Substitutions in a nanobody directed at a halobacterial output domain-containing protein

A site that mixes carboxylates with exposed hydrophobic side chains poses a double problem: a binder must cover the nonpolar surface without leaving nearby charges stripped of water and unpaired. The target here, a halobacterial output domain-containing protein from Mycolicibacterium, presented such a site to a 117-residue nanobody (VHH).

Target sequence: MDSAVATFTPEAEVTDEGRTYRGRDEITVWLSEAGSEYTYTTEFDHASTVGTAYADVVQHLEGDFPGGVADLHYRFTLDGELISRLVIEP

Starting nanobody sequence: QVQLQESGGGLVQPGGSLRLSCAASGSLYRFLSVGWYRQAPGKQRELVAAIDALDNTTYADSVKGRFTISRDNAKNTVYLQMNSLKPEDTAVYYCTAFRYRYRTLYWGQGTQVTVSS

A model of the two together, with the target as the first chain:
Amino acid sequence: MDSAVATFTPEAEVTDEGRTYRGRDEITVWLSEAGSEYTYTTEFDHASTVGTAYADVVQHLEGDFPGGVADLHYRFTLDGELISRLVIEP
Amino acid sequence: QVQLQESGGGLVQPGGSLRLSCAASGSLYRFLSVGWYRQAPGKQRELVAAIDALDNTTYADSVKGRFTISRDNAKNTVYLQMNSLKPEDTAVYYCTAFRYRYRTLYWGQGTQVTVSS
């Protein structure tokens, strides 16, 4: 977890389920939050990029939830080698 | 943390219609999917209908063409329109919502639907 937060710029933003976490302290909290009530599997589906500063990584989810399948986008904005913004959304 | 409140259940004759509502205690945008399950006495709980964040829908074969799931994001409410009801639709209907971040499936308390002559 501590190595994961270092991949973000000091002022990075993460938006997940409509909530935004700003800066490494809040992102550390976001990384540590988890539910454990049920399981789903994830499988990398594909990635696409725009230049060197933007990537959209799609994960395919399957599990015991209504509908049973979904795709989840991880949309990265990079500042050099570090993440300056991450938006996770369907 | 999330509360789901169902309404609209009741007693109806075969061939009748009911509309179930499920009001969420906050934004529906938090959920990867929402849906309705039902459980009749002595039977396993089964999925009836689901709608995801992109409005893709899933229906049990037994209800296709008769039931319609929809949502109103402005009202944070999910609906199940049930037409052409049959006695085998008699069950407690539960609204559910799923948050992928917390790996949590939330359940309402259920609303009884009874179809009998």

Every structure and effect reported here came from computational prediction, not measurement. Residues were numbered sequentially along each chain, without an antibody numbering scheme. All substitutions were made in the binder, each trial building on the running best, which was initially the starting design.

Trial 1. With L54M and R103N, the complex was predicted to form far less readily. Binder Arg103, in CDR3, had lain against target Gly35, Tyr38 and Tyr40 and shared a backbone hydrogen bond with Tyr38, whereas binder Leu54, in CDR2, had only grazed target Pro90. The variant could not be placed reliably on the target, and neither substitution could be singled out as the cause. Both were discarded.

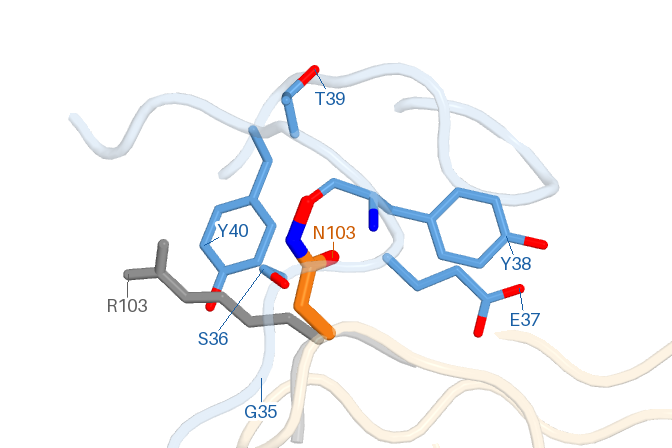
R103N beside target Gly35, Tyr38 and Tyr40, with the old side chain in gray, the new one in orange and target residues in blue. These views use one predicted model apiece and draw its polar contacts as dashes; the text counts only contacts that most of the models share.

Trial 2. The G35K and Y100R variant seemed, as modelled, to bind less strongly than the running best. Binder Gly35, in CDR1, had scarcely reached target Pro66. Binder Tyr100, in CDR3, had nestled among target Asp16, Glu17, Tyr40, Leu72 and Ile88, hydrogen bonding to all but Leu72. No dependable pose emerged, and the pair was dropped. Arginine may have suited the nonpolar part of this pocket poorly, or lysine may have lacked room where glycine had been.

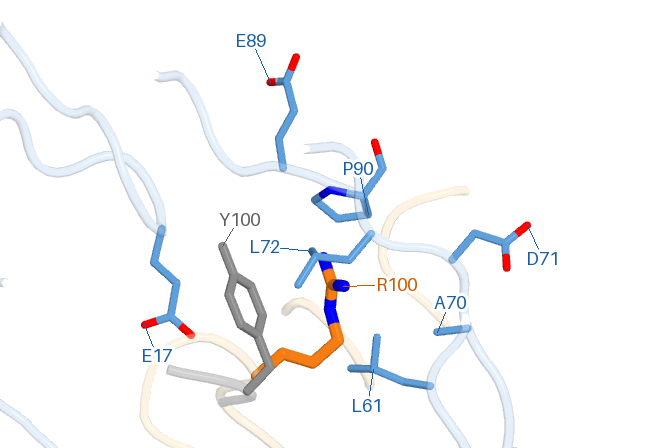
Y100R, superimposed on the earlier pose, near target Glu17, Leu61, Leu72 and Pro90.

Trial 3. R101K with Y102D, both in CDR3, appeared to impair predicted binding. Binder Arg101 had formed a salt bridge with target Asp16 and contacted Glu17 and Trp30. Lysine bridged to target Asp16 and Glu33 and hydrogen bonded to Tyr21 and the Gly35 backbone, but lost Trp30. Binder Tyr102 had hydrogen bonded to target Glu33, whereas aspartate only skimmed target Gly35 to Glu37. Binder Tyr100 also lost some of its contact with target Asp16 and Glu17. These losses, or an added carboxylate near an acidic loop, may have outweighed the new bonds. Neither substitution was kept.

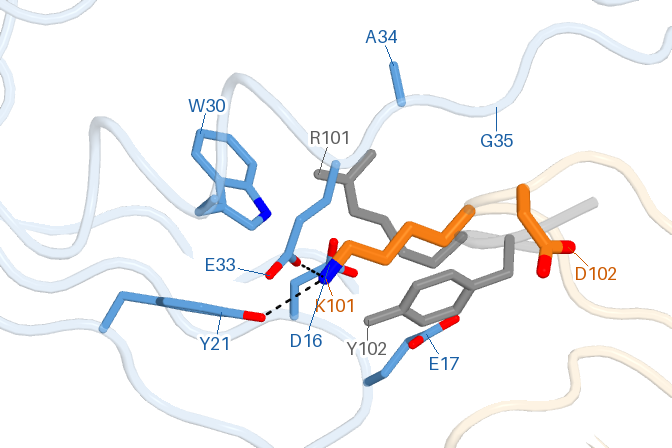
R101K and Y102D with target Asp16, Glu17, Tyr21, Trp30 and Glu33.

Trial 4. Relative to the running best, Y100L weakened the computed association. The variant had no trustworthy pose and was set aside. Leucine retained hydrophobic character but offered neither a hydroxyl group for target Asp16 nor a broad ring to lie against target Tyr40, Leu72 and Ile88, suggesting that hydrophobicity alone was insufficient here.

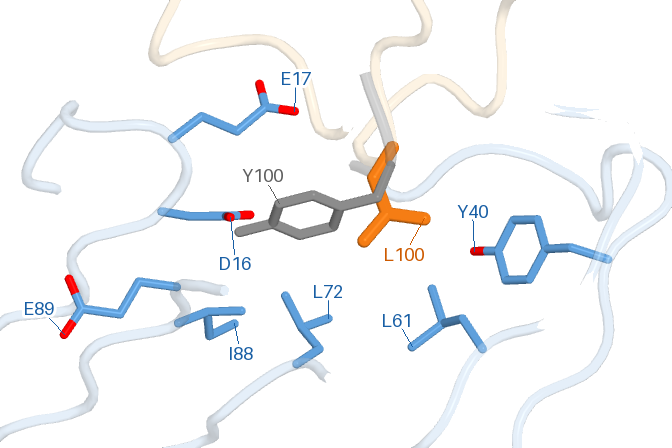
Y100L among target Asp16, Glu17, Tyr40, Leu72 and Ile88.

Trial 5. When introduced into CDR3, L105N improved predicted binding. Binder Leu105 had rested on target Pro66, while asparagine instead hydrogen bonded to the backbone of target Asp64. Binder Leu47 lost contact with target Pro66, but binder Thr96 gained it. In addition, binder Phe98 reached target Thr39, and binder Arg103 bonded to the backbone of target Tyr40. A small amide probably suited the exposed backbone of the target loop better than a hydrocarbon did. This variant became the running best.

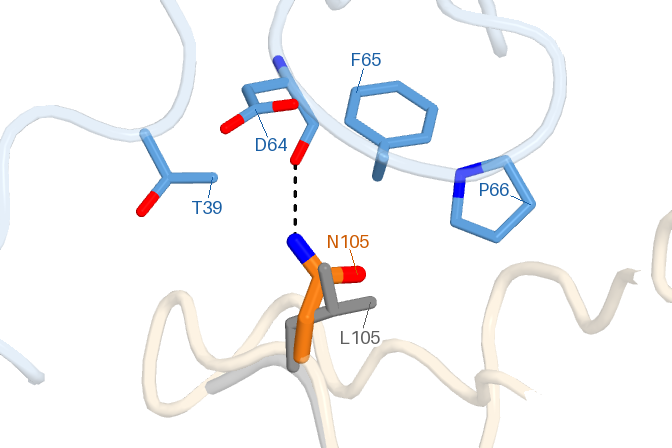
L105N beside target Asp64, Phe65 and Pro66.

Trial 6. Carrying Y29V and F98Y, the binder was improved in predicted binding. Binder position 29, in CDR1, made no persistent contact before or after. Binder Phe98, in CDR3, had touched target Thr39, Tyr40 and Phe65, of which tyrosine retained only Phe65. The pose shifted: binder Leu32 left target Phe65, Ala70 and Pro90, binder Phe31 settled against target Glu17 and Gly18, and Tyr37 of the binder framework hydrogen bonded to target Asp64. The gain may have come from this reseating, although neither substitution was tested alone. Both were carried forward.

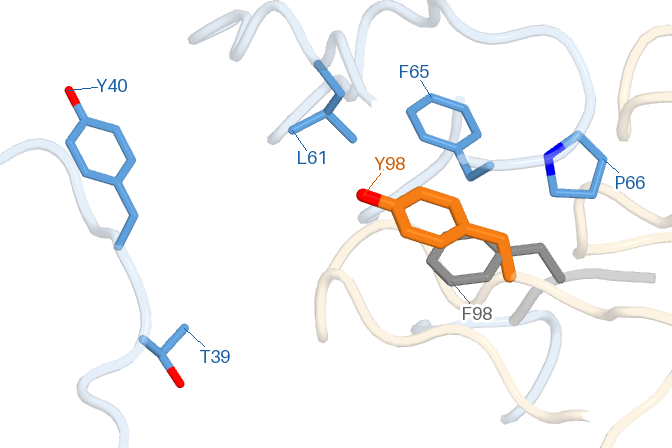
F98Y with target Thr39, Tyr40 and Phe65.

Trial 7. After G35E and Y98L, the complex was expected to form far less readily. Binder Gly35 had sat at the edge of target Pro66, and binder Tyr98 against target Phe65. The variant found no reliable placement and was rejected. Burial of a new carboxylate and loss of an aromatic pairing were both plausible causes.

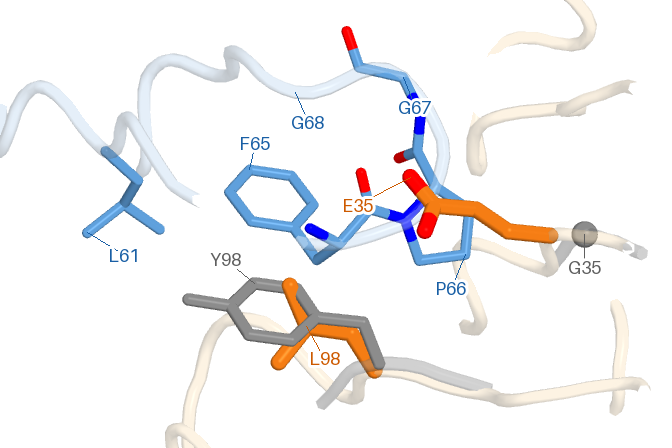
Y98L and G35E, superimposed on the earlier pose, near target Leu61, Phe65 and Pro66.

Trial 8. The Y98V and R103T variant was predicted to bind much less strongly than the running best. In the shifted pose, binder Arg103 had hydrogen bonded to target Gln59 and leaned on Leu61, while binder Tyr98 had covered target Phe65. The short, beta-branched replacements may have left gaps or distorted CDR3, but the pose was too uncertain to tell. Neither was retained.

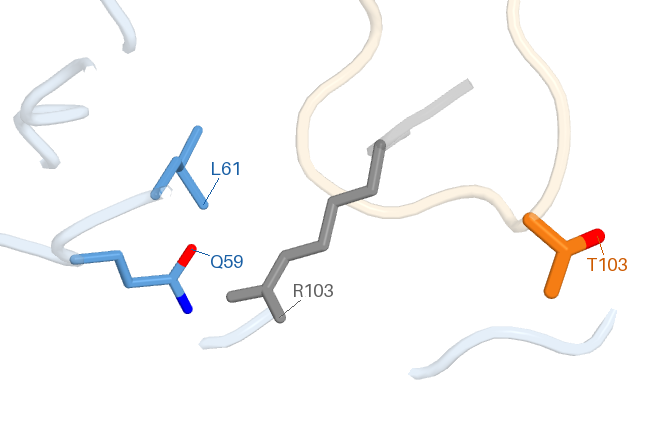
R103T, superimposed on the earlier pose, near target Gln59 and Leu61.

Trial 9. S33Y with A53G appeared to impair modelled binding severely. Binder Ser33, in CDR1, had hydrogen bonded to the backbone of target Pro66, and binder Ala53, in CDR2, had touched target Pro90. Tyrosine was probably too long to reproduce the serine bond, while glycine removed a methyl group and added flexibility. The variant lacked a well-defined pose and was discarded.

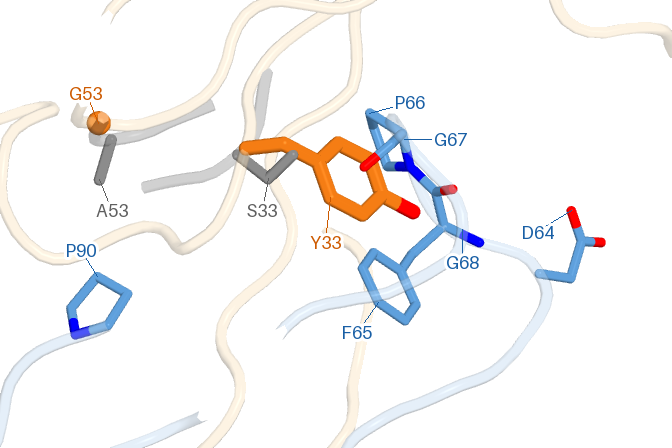
S33Y and A53G, superimposed on the earlier pose, near target Pro66 and Pro90.

Trial 10. Compared with the running best, F31Y in CDR1 weakened the predicted association. Binder Phe31 had lain over target Glu17 and Gly18, whereas tyrosine contacted target Glu17 and Glu37 in a different pose. The added hydroxyl, which needs water or a hydrogen-bonding partner, may have been poorly accommodated in the earlier arrangement. Phenylalanine was kept.

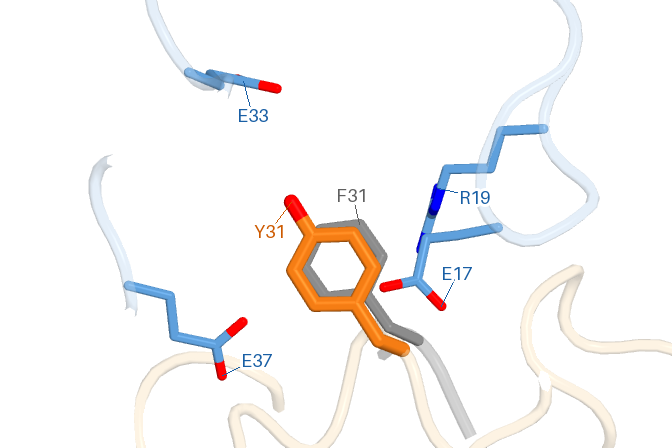
F31Y near target Glu17 and Glu37, with the previous binder superimposed on the new pose.

Trial 11. Introduced together, S27N and A53L impaired computed binding. Binder Ser27, in CDR1, had brushed target Glu17, and asparagine made no lasting contact. Binder Leu53 touched target Pro90, as alanine had. Binder Leu32 regained target Ala70 and Pro90, but binder Phe31 left target Glu17 and Gly18, and binder Tyr37 lost its bond to target Asp64. Binder Arg30 also approached target Arg19. Repulsion between these arginines and the lost contacts probably outweighed the recovered packing, and the pair was dropped.

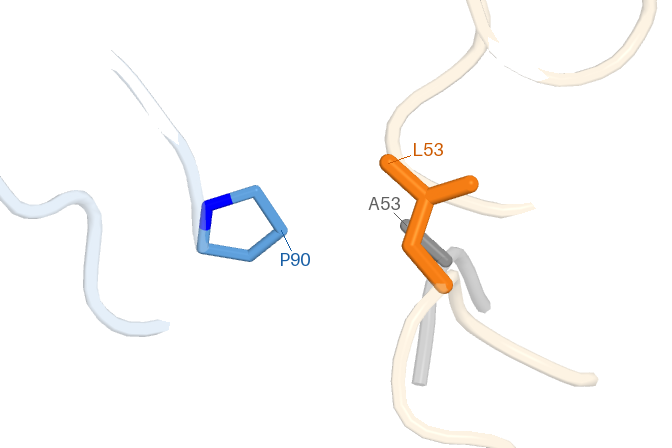
A53L beside target Pro90.

Trial 12. Bearing S27N and T96L, the binder was greatly impaired in predicted binding. Binder Thr96, at the base of CDR3, had rested against target Pro66, but neither new side chain held a stable contact. The pose moved, separating binder Tyr37 from target Asp64 and binder Arg103 from target Leu61. Leucine may have been too bulky beside the proline, although its effect was not isolated. The running best stood.

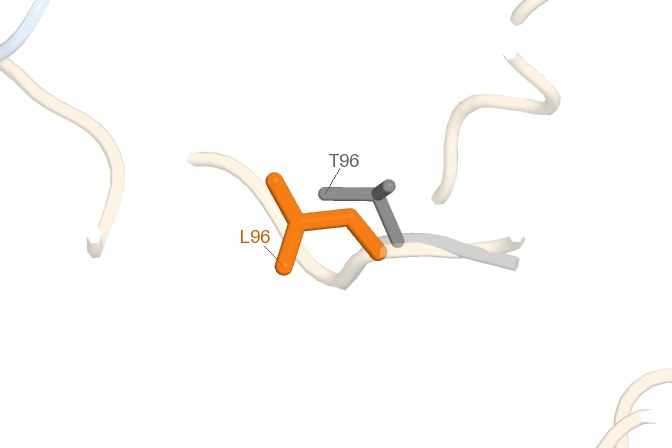
T96L, with the previous binder superimposed on the new pose and no target residue near enough to be drawn.

Trial 13. With S27E and R99K, the complex was computed to form much less readily. Binder Arg99, in CDR3, had formed a salt bridge with target Glu17, which binder Ser27 also bordered. Lysine preserved the charge but not the flat guanidinium group that pairs well with a carboxylate, and the new glutamate may have repelled target Glu17. No credible pose was available to distinguish these explanations, and both substitutions were rejected.

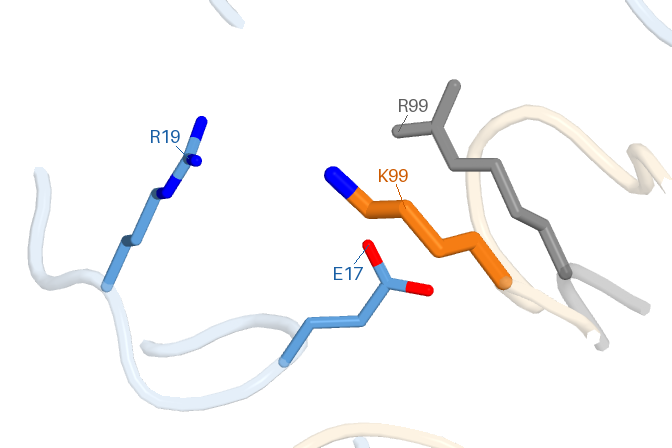
R99K near target Glu17 and Arg19.

Trial 14. The S27T and Y100F variant seemed, in the prediction, to bind far less strongly than the running best. Binder Ser27 had been marginal to the interface, while binder Tyr100 by then lay against target Leu61, Ala70, Leu72 and Pro90. Phenylalanine could in principle have packed similarly, so these contacts did not explain the loss. The variant could not be positioned with confidence and was not kept.

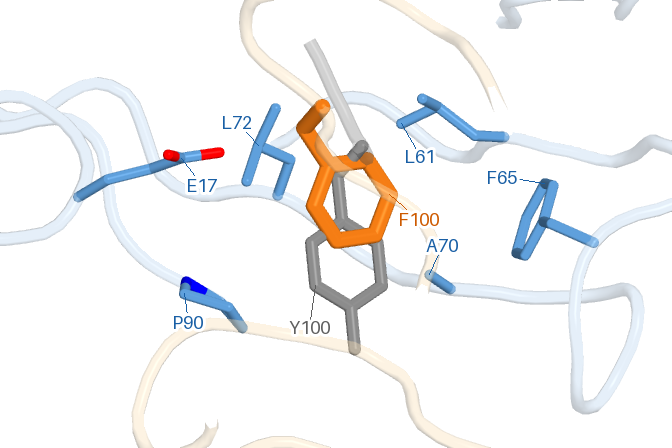
Y100F among target Leu61, Ala70, Leu72 and Pro90.

Trial 15. T96Y appeared to impair predicted binding sharply. Binder Thr96 had sat directly against target Pro66, and with tyrosine there no reliable pose was found. The large ring probably obstructed the approach of the target loop, in keeping with the result for the variant carrying leucine here. Threonine was retained.

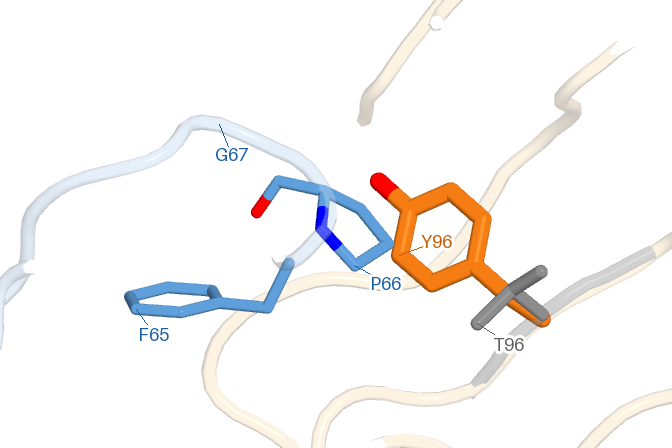
T96Y, superimposed on the earlier pose, near target Phe65, Pro66 and Gly67.

Trial 16. Relative to the running best, V34F greatly weakened the modelled association. Binder Val34, in CDR1, had made only glancing contact with target Pro66. This side chain usually points into the nanobody core, so phenylalanine may have displaced neighbors such as binder Ser33. The pose was unresolved, and valine stayed.

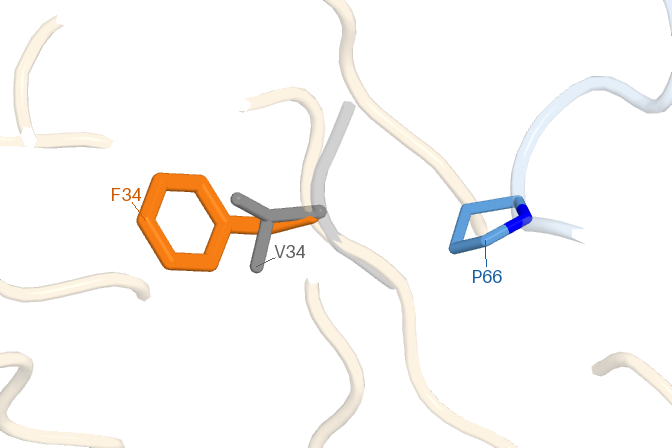
V34F, superimposed on the earlier pose, near target Pro66.

Trial 17. When introduced into CDR3, Y102L and R103G improved predicted binding. Binder Tyr102 had only skirted target Asp16, Glu17, Glu33 and Ala34, whereas leucine fitted against Glu33 and Ala34. Binder Gly103 gave up the arginine's contacts with target Gln59 and Leu61 and lay loosely by target Glu37 and Tyr40. Binder Arg99 gained a salt bridge to target Glu33 and binder Leu32 reached target Glu17, while binder Ala53 left target Pro90. Closer packing, a more pliable backbone or both may have helped CDR3 engage the acidic patch. Both substitutions were adopted.

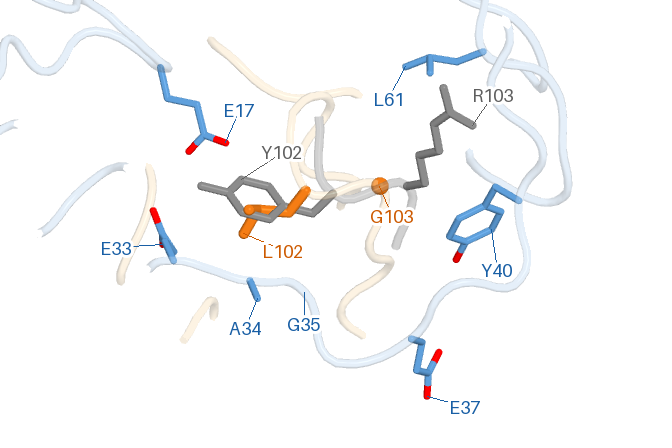
Y102L and R103G with target Glu33, Ala34, Glu37, Tyr40 and Leu61.

Trial 18. Carrying L54F and G103V, the binder was severely impaired in computed binding. Binder Leu54 had rested on target Pro90, and binder Gly103 had made little contact. The larger ring may have crowded the proline, or valine may have restricted the CDR3 backbone, but no dependable pose supported either reading. The pair was discarded.

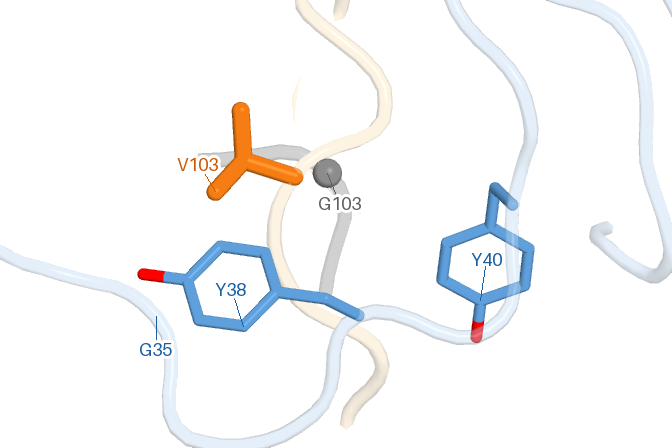
G103V, superimposed on the earlier pose, near target Gly35, Tyr38 and Tyr40.

The best design overall came from trial 17. It carried Y29V, F98Y, Y102L, R103G and L105N, had a confidently modelled interface, and was predicted to bind far better than the starting nanobody.

Final sequence: QVQLQESGGGLVQPGGSLRLSCAASGSLVRFLSVGWYRQAPGKQRELVAAIDALDNTTYADSVKGRFTISRDNAKNTVYLQMNSLKPEDTAVYYCTAYRYRLGTNYWGQGTQVTVSS

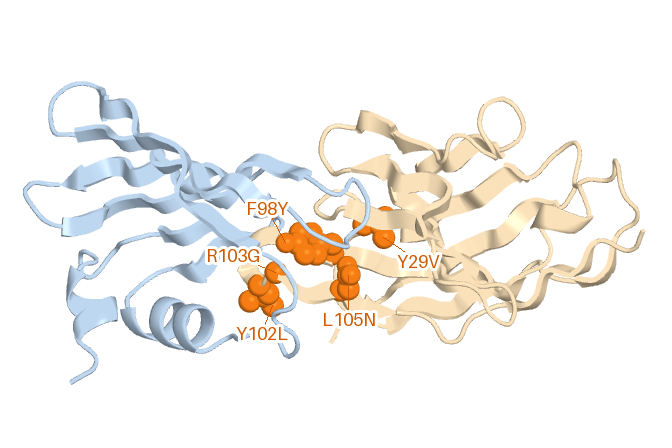
The whole final complex, with the target in pale blue, the binder in pale orange and the side chains that differ from the start as orange spheres.

The predictions favored a binder matched to three features of the target. For the acidic patch of target Asp16, Glu17 and Glu33, they favored binder Arg99 and Arg101 as salt-bridge partners, flanked by nonpolar Phe31, Leu32 and Leu102. For the hydrophobic surface of target Leu61, Ala70, Leu72 and Pro90, they favored binder Tyr100, with Leu54 at its edge. For the target loop from Asp64 to Pro66, they favored a cradle of small binder residues (Ser33, Gly35, Ala50 and Thr96) lined by Tyr37, Leu47 and Tyr98. There, target Asp64 was met by binder Tyr37, Arg45 and Asn105, the last being the only substitution that improved predicted binding when tested alone.

The predictions disfavored added bulk at binder positions 34 and 96, a hydroxyl on binder Phe31, and every tested replacement of binder Tyr100. On the weaker evidence of paired substitutions, they also disfavored a large ring at binder position 33, charge at 35, aliphatic side chains at 98 and lysine at 99 or 101, while at 103 glycine was the only replacement to appear in an improved design.